The target is a fungal nuclear receptor 2C2-associated protein.

Target sequence: MTSLLNKDCRIKVSSVLNRETTLYGKQFLTDDNEETCWNSESGTPQFIMVDFGRKVLVETIQLMFQGGFVGKTCQLLAWTDDNEFVEMMRFYPEDINPMQIFAENQRQETSRVKIIFESSTDFFGRITVYKLDILGRDV

Starting minibinder sequence: QDEDNFDSDYSGYGGALDPAANFSLEELEEMAREHREAFEKGEIDPRAAAHLEADEAILERRRAQ

The two are predicted to dock like this:
Amino acid sequence: MTSLLNKDCRIKVSSVLNRETTLYGKQFLTDDNEETCWNSESGTPQFIMVDFGRKVLVETIQLMFQGGFVGKTCQLLAWTDDNEFVEMMRFYPEDINPMQIFAENQRQETSRVKIIFESSTDFFGRITVYKLDILGRDV
Amino acid sequence: QDEDNFDSDYSGYGGALDPAANFSLEELEEMAREHREAFEKGEIDPRAAAHLEADEAILERRRAQ
């Protein structure tokens, strides 16, 4: 089980606070720098979408949030050969800062996942993530 | 449609639902106050402090209505 994120992956987020991508954009999810983060705008849902550019088996999702801006109810979706996202799991992060790890066991081959934050511990629905990692295996 | 397009870094979708609509202005002011206090105590990292500024701007607009 190794990180599936590399320079060839494409990442898209639902929103960026004040549209300031140079300060809070998606690139800060994977720069391995705990001093930078993605900050979403207000509203629900928020999401992170990842295109691996290849078929993979996802085994774990790792997220480091800022307490107070944590996804309270979340989904992991996987893109299928039927050209639709299917739910792989639902998960419920704790409202804390340290890295949290969520394992899934569906064994779904996919080239693309979507992490949906359906609600936030913040009343305005905002999400702050310092680090995202996705571990698994290439197919 | 826009969610499936990786040509841009973000969808421009700021969330279709406003969860704050379920709370009174007083409740929203209390939450913003609690965030500010946590930040002053060092419980919120400075990198997330931008949300506190956004809080105040949104609340100021709502108070004016």
């Amino acid at each position: 089980m190794t990180s599936l994120l590399n320079k060839d992956c494409r990442i898209k987020v639902s929103s960026v606070l004040n549209r300031e991508t140079t300060l809070y954009g998606k690139q800060f999810l994977t720069d391995d720098n705990e001093e930078t983060c993605w900050n979403s705008e207000s509203g629900t849902p928020q999401f992170i979408m990842v295109d691996f550019g290849r078929k993979v088996l996802v085994e774990t999702i790792q997220l480091m949030f800022q307490g107070g801006f944590v996804g309270k109810t979340c989904q992991l979706l996987a893109w299928t050969d039927d050209n639709e996202f299917v739910e792989m799991m639902r998960f419920y992060p704790e409202d804390i800062n340290p890295m949290q790890i969520f394992a899934e066991n569906q064994r779904q081959e996919t080239s693309r996942v979507k992490i949906i934050f359906e609600s936030s511990t913040d009343f305005f629905g905002r999400i702050t993530v310092y680090k995202l990692d996705i571990l698994g295996r290439d197919v | 449609q826009d969610e499936d397009n990786f040509d841009s870094d973000y969808s421009g979708y700021g969330g279709a639902l406003d969860p704050a609509a379920n709370f009174s202005l007083e409740e929203l002011e209390e939450m913003a106050r609690e965030h500010r206090e946590a930040f002053e105590k060092g419980e919120i990292d400075p990198r997330a402090a931008a949300h506190l500024e956004a809080d105040e701007a949104i609340l100021e607009r709502r108070r004016a209505q």

All structures here are computed models, and every binding outcome is a prediction drawn from them, not a measurement.

The first mutant combined D9A, in a binder loop, with E27L, in helix 1. The starting design had no reliable position on the target, so neither old residue had known contacts. Predicted affinity was essentially unchanged. The mutant also failed to settle into a defined pose, and the starting design was kept.

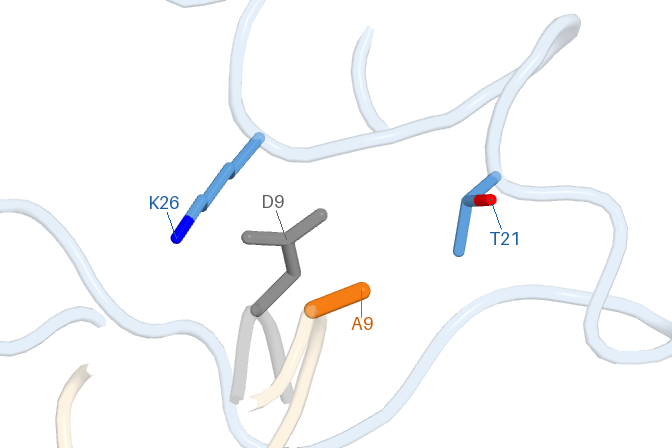
D9A is shown with target T21 and K26, with the old side chain in gray, the new one in orange and target residues in blue. Each close-up shows one of several predicted models, with close polar atoms joined by dashes; the text counts only contacts that most of the models share.

The next mutant carried L17I in the loop and A50P and H51N in helix 2, again with no established contacts to lose. Together they were predicted to stabilize the complex, and this became the best design so far. A defined pose appeared, with I17 forming a backbone-to-backbone hydrogen bond with target T44 and P50 resting against target Y24. N51 lay against target F69 and hydrogen bonded to T128 and, through its backbone, to R126. Proline suits an aromatic surface and asparagine suits a hydroxyl partner, but no single mutation could be credited.

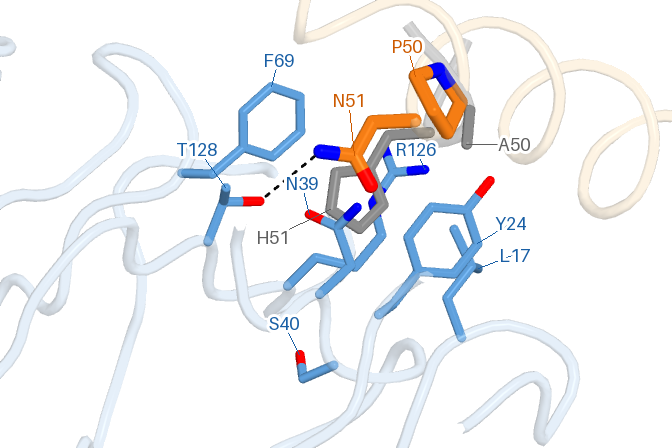
H51N and A50P are shown with target Y24, F69, R126 and T128.

I17N and A54L followed. Loop residue I17 had made the backbone bond to target T44, while A54 in helix 2 had only grazed target L17 and R126. Predicted affinity fell sharply. The model no longer placed the binder reliably. Asparagine may have favored a different loop shape, or leucine may have been too large for the space at position 54.

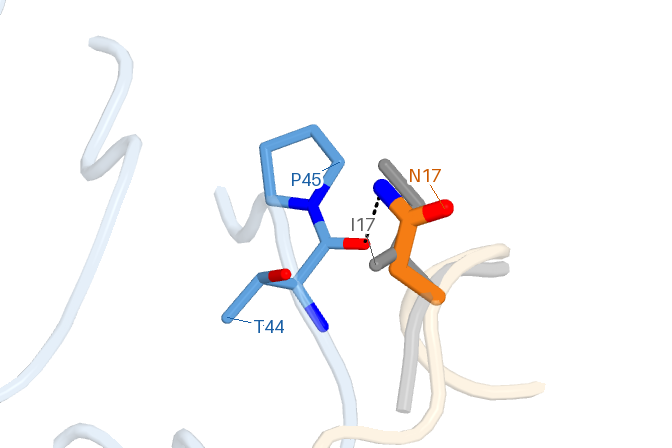
I17N is shown beside target T44 and P45.

F6H, P19A and R47Y were tried together. In the loop, F6 had lain against target R10, I11, K12, M49, D51 and R112, and P19 against target G43, T44 and F124. R47 in helix 2 had bonded to the backbone of target E34 and touched Y130. The combination was expected to hurt badly. The defined pose disappeared, probably because three separate anchors changed at once, and their individual costs could not be separated.

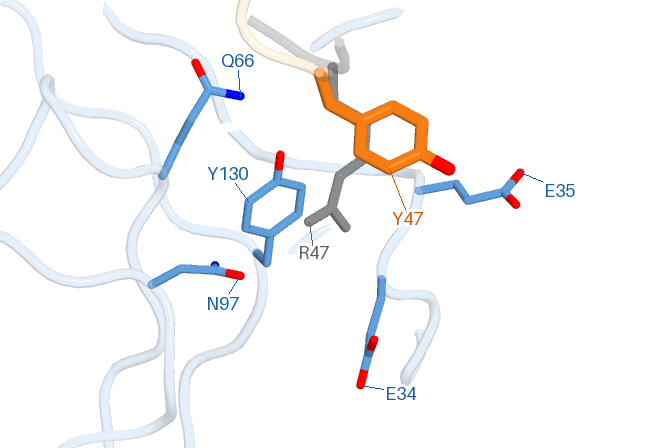
R47Y is shown with target E34, E35 and Y130.

P19L alone replaced the loop proline that sat on target G43, T44 and F124. It was predicted to destabilize the complex. No dependable pose remained, although leucine is also hydrophobic. The compact ring and restricted backbone of proline probably mattered here, perhaps by shaping the nearby segment that bonded to target T44.

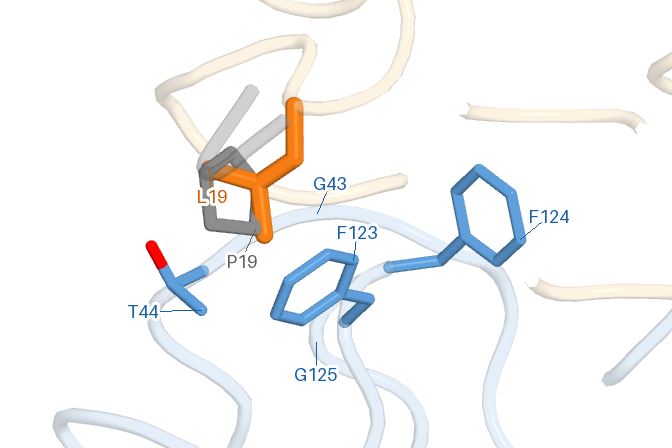
P19L is shown with target G43, T44 and F124.

G15Y put a large side chain on a loop position that had skimmed target S42 through Q46. Predicted affinity barely moved, and the mutation was not kept. The tyrosine only brushed target S42, T44 and P45, apparently finding no pocket. Binder N51 gained a hydrogen bond to target N39, while binder D2, E3 and A16 each lost a polar interaction.

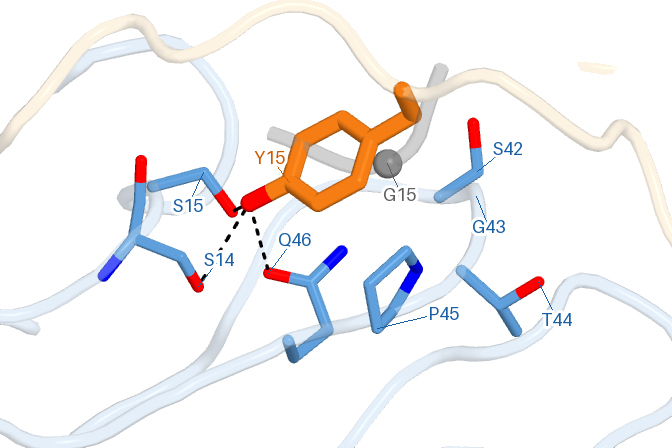
G15Y is shown near target S42, T44 and P45.

D2E was paired with M31L. Near the binder's N terminus, D2 had formed a salt bridge and a backbone hydrogen bond with target K12, and M31 in helix 1 had touched target F123. The pair was expected to enhance affinity and was carried forward. E2 kept only the backbone bond, and L31 stayed on F123. Binder E3 reached target F47, binder Y13 reached target R19, and binder D4 traded its salt bridge with target R112 for a backbone hydrogen bond. The gain could have come from this loop rearrangement or from the less flexible leucine fitting the aromatic ring.

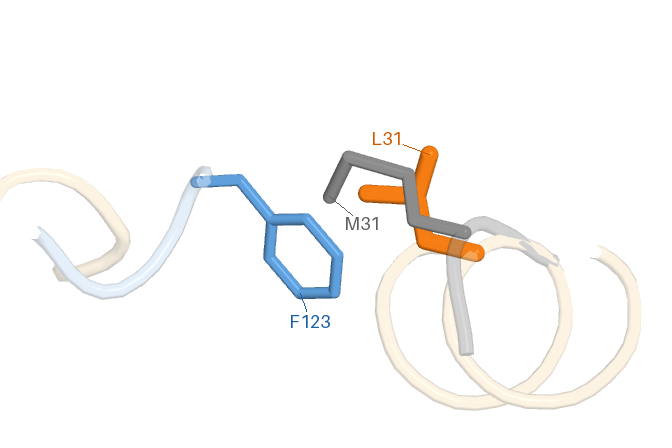
M31L is shown against target F123.

N51I altered the helix 2 residue that contacted target F69 and hydrogen bonded to R126 and T128. A large decrease in affinity was predicted. The binder lost its defined placement. Isoleucine branches right next to the backbone, and that shape may have crowded a closely fitted site.

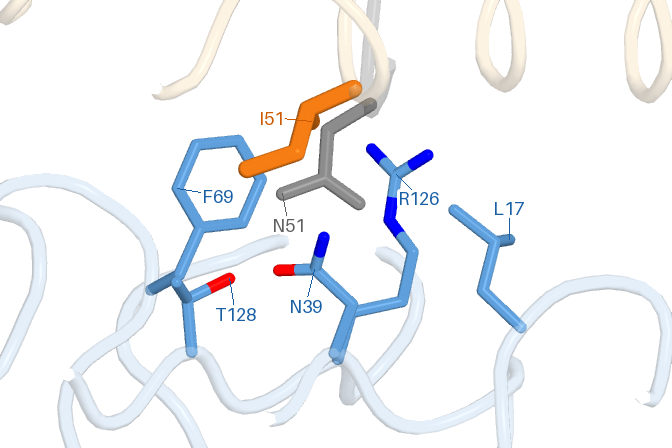
N51I is shown among target F69, R126 and T128.

Another mutant combined S11D and N51Q. Loop residue S11 had formed backbone bonds with target V13 and S14, and N51 had engaged target F69, R126 and T128. Predicted affinity decreased. D11 retained only a faint contact with S14. Q51 kept F69 and R126 and reached target L17, N39 and the S40 backbone, but it lost the bond to T128. Binder E3, D4 and D9 also lost contacts. The longer amide may have overshot its partner, though the loop mutation could also have contributed.

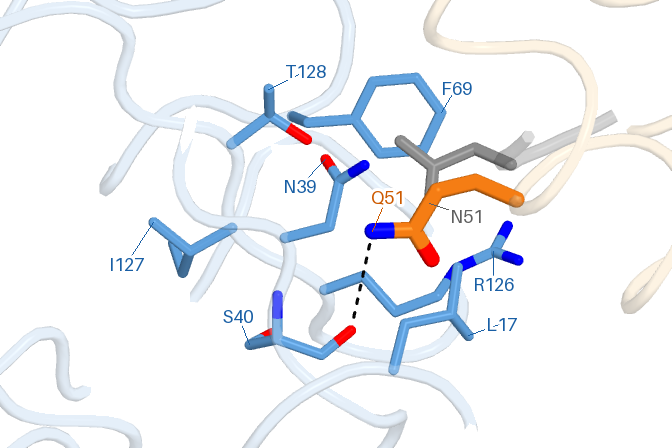
N51Q is shown with target L17, N39, S40, F69, R126 and T128.

H35R changed a helix 1 residue that had rested on target F69. Predicted affinity rose substantially, making this the best design so far. R35 lay against both F69 and F123 of the target and formed a salt bridge with its D122. Arginine probably suited this spot because its long chain could cover aromatic rings while its tip reached an acid. Binder N51 also drew against target R126. These gains apparently outweighed lost contacts at binder Y13, G15 and F23, as well as two pairs of like charges: R35 near target R126, and binder D55 near target D122.

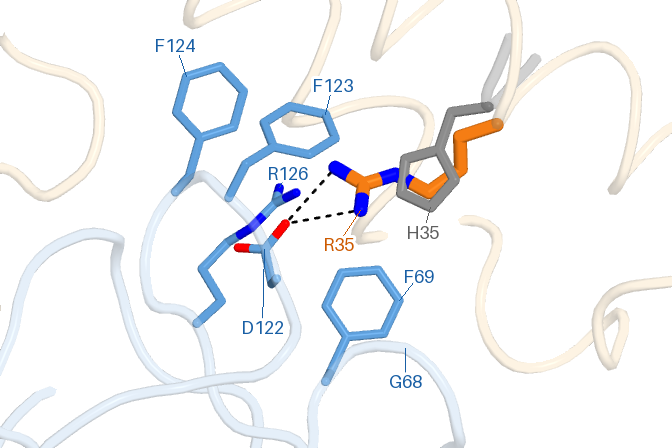
H35R is shown with target F69, D122, F123 and R126.

E2R, F6I and R47I came next. E2 had by now only a light contact with target K12, F6 had covered the patch around target K12 and M49, and R47 had bonded to the target E34 backbone while touching E35 and Y130. The mutations were expected to reduce affinity greatly. R2 found no lasting partner, I6 merely grazed target R10, and binder N5 and A48 lost contacts. I47 touched target E35, T36, C37 and Y130 without the E34 bond, although binder D45 gained a bond to Y130. Losing the F6 patch was a plausible cause, as was removing a positive charge beside two target glutamates.

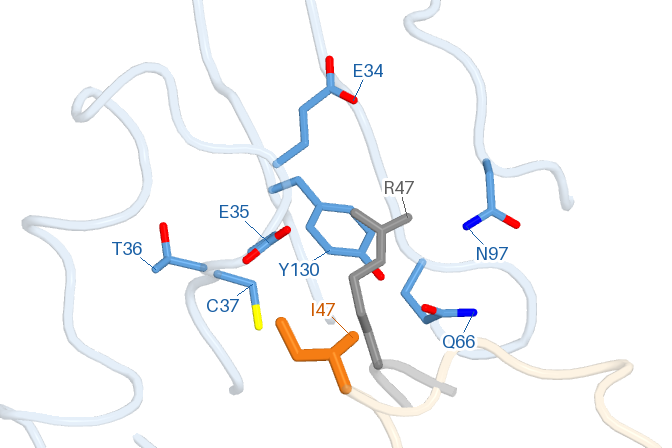
R47I is shown with target E34, E35, T36, C37 and Y130.

S11D was then tested by itself, where the serine had bonded to the backbones of target V13 and S14. It was expected neither to help nor to hurt, and was not adopted. D11 kept the V13 bond and touched target K12 and F47 instead of S14, while binder D9 gained a bond to target T21. This suggested that N51Q had caused the earlier decline, although the designs also differed at position 35.

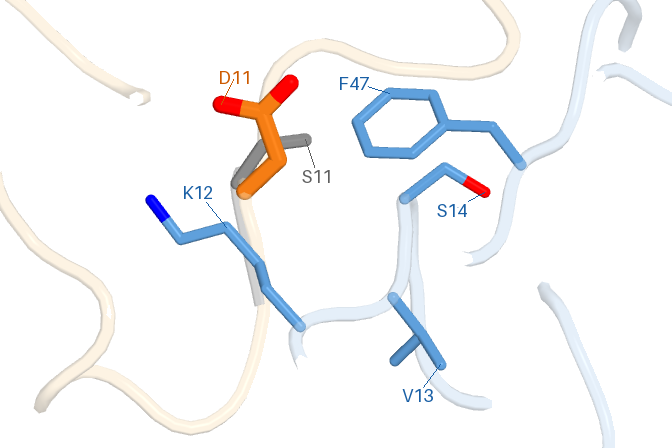
S11D is shown with target K12, V13, S14 and F47.

F6L, Y13N and P19G all fell in the long loop. F6 had covered its broad patch, Y13 had just reached target S14, and P19 had sat on target G43, T44 and F124. Predicted affinity fell. L6 held target R10, K12, M49 and D51 but lost I11 and R112, and N13 remained marginal. G19 only skimmed target G43, F123 and F124. Reduced coverage and a floppier backbone were both plausible costs.

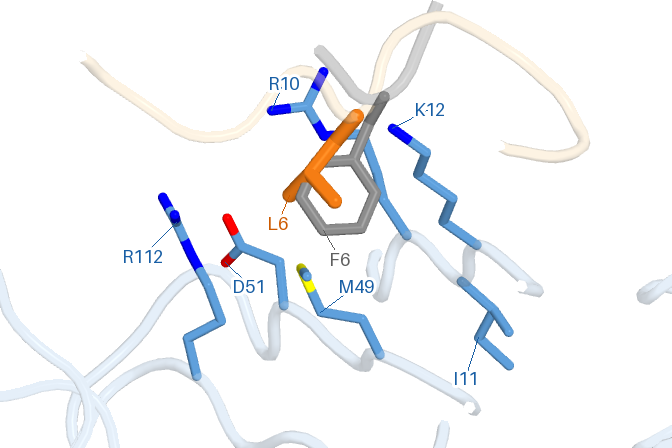
F6L is shown with target R10, I11, K12, M49, D51 and R112.

D45G removed a side chain just before helix 2 that had made only glancing contact with target Q66 and N97. The mutation was expected to hurt. G45 still grazed Q66, so the contacts explained little. Aspartate often caps the start of a helix, and it may have been steadying the segment that carried binder R47, P50 and N51.

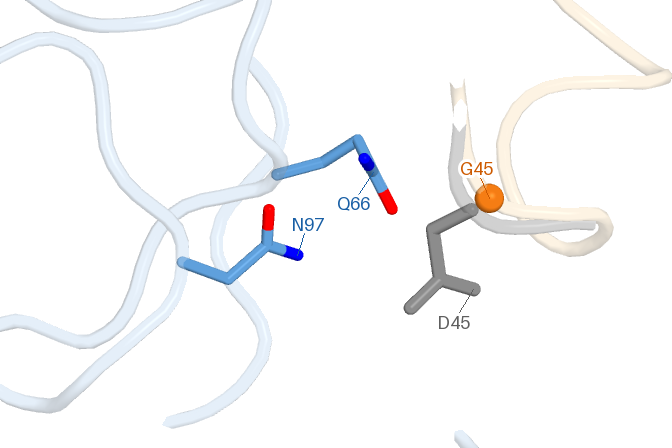
D45G is shown near target Q66 and N97.

S8A was combined with D45Q. Both loop residues had been peripheral, with S8 brushing target K12 and D45 brushing target Q66 and N97. The pair was predicted to destabilize the complex severely. A8 lightly touched target K26 and Q45 settled against target Q66, while binder N51 lost its packing against target R126. These modest changes hardly accounted for the result. A structural role for D45 would fit both of its replacements, but an effect of S8A could not be excluded.

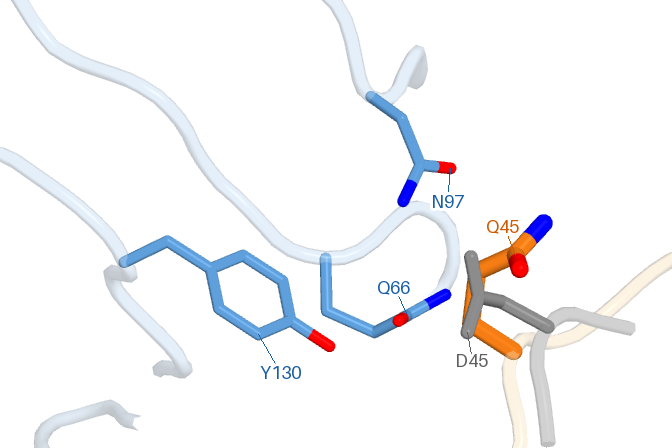
D45Q is shown with target Q66, N97 and Y130.

L31W and A48G changed one residue in each helix. L31 had contacted target F123, and A48 had contacted target Q66. Predicted affinity dropped steeply. W31 stayed on F123, and binder A20, F23 and L28 joined it, but binder R35 lost that ring. G48 scarcely reached Q66. Tryptophan may have displaced the arginine, or glycine may have weakened helix 2.

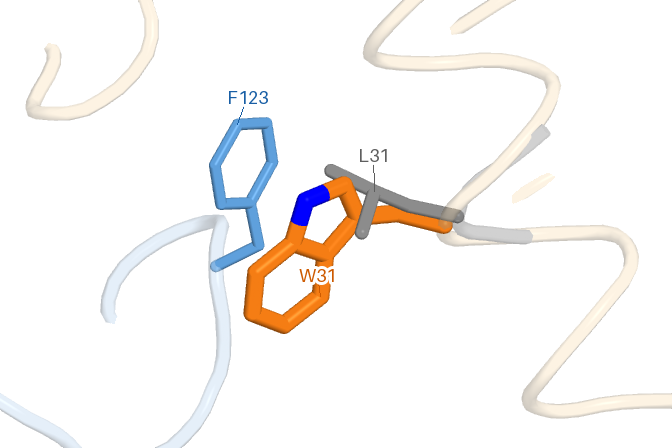
L31W is shown against target F123.

N51L replaced the asparagine that lay against target F69 and R126 and bonded to R126 and T128. Predicted affinity held about level, so asparagine was retained. L51 kept F69 and the backbone bond to R126, and it touched T128 without a hydrogen bond. Binder A54 gained contact with target L17. Leucine branches at the same atom as asparagine, so shape probably mattered more than polarity, though isoleucine and glutamine had been tested before H35R was added.

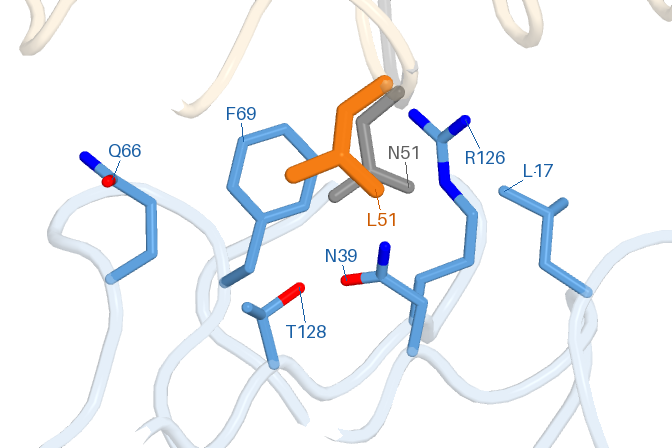
N51L is shown with target L17, F69, R126 and T128.

N51H was paired with D55S in helix 2. N51 had engaged target F69, R126 and T128, and D55 had formed a salt bridge with R126 while lying close to target D122. The pair was expected to reduce affinity considerably. H51 bonded to target N39 and T128 and touched Q66 and F69, but left R126, with which S55 made only a hydrogen bond. Despite new contacts at binder D4 and L59, binder R35 lost both target F69 and F123, and binder Y10 lost target R19. The larger ring may have shifted the helices, or the salt bridge may have been needed to hold R126 in place.

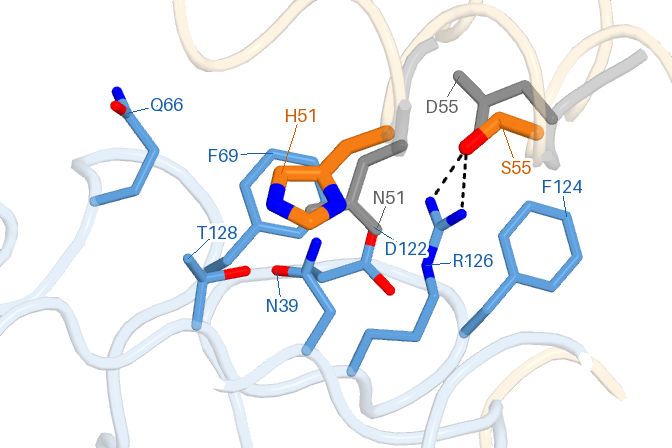
N51H and D55S are shown with target N39, Q66, F69, D122, R126 and T128.

The best design overall was the H35R mutant, which also carried D2E, L17I, M31L, A50P and H51N. Its predicted affinity was far above that of the starting design, and its interface was modeled with confidence.

Final sequence: QEEDNFDSDYSGYGGAIDPAANFSLEELEELARERREAFEKGEIDPRAAPNLEADEAILERRRAQ

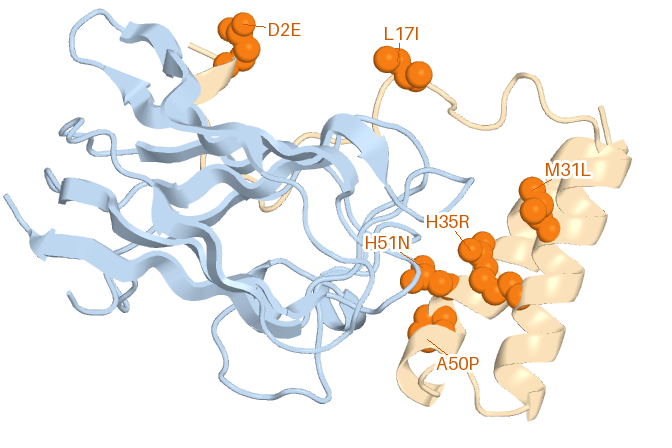
The final complex is shown with the target in pale blue, the binder in pale orange and side chains that differ from the start as orange spheres.

The predictions favored a binder that covered target F69, F123 and F124 while pairing with the charges of D122 and R126. Arginine at binder position 35 had the clearest support, backed in the model by L31 on target F123, by A20, L28 and I58 on target F124, and by D55 opposite target R126. Position 51 favored the shape of asparagine or leucine. Binder P50 covered target Y24, and binder R47 reached target E34, E35 and Y130.

In the long loop, the predictions favored proline at position 19 and, less directly, phenylalanine at position 6. Binder N5, D9, S11, A16 and I17 supplied backbone bonds to target K12, V13 and T44, and binder Y10 spanned a patch from target V13 to T21. Positions 11 and 15 each tolerated a substitution.

The predictions argued against isoleucine at position 51 and against replacing P19 or D45, even though D45 hardly touched the target. Tryptophan at 31, glycine at 48, glutamine or histidine at 51 and removal of R47 or D55 also looked unfavorable, but were tested only alongside other mutations.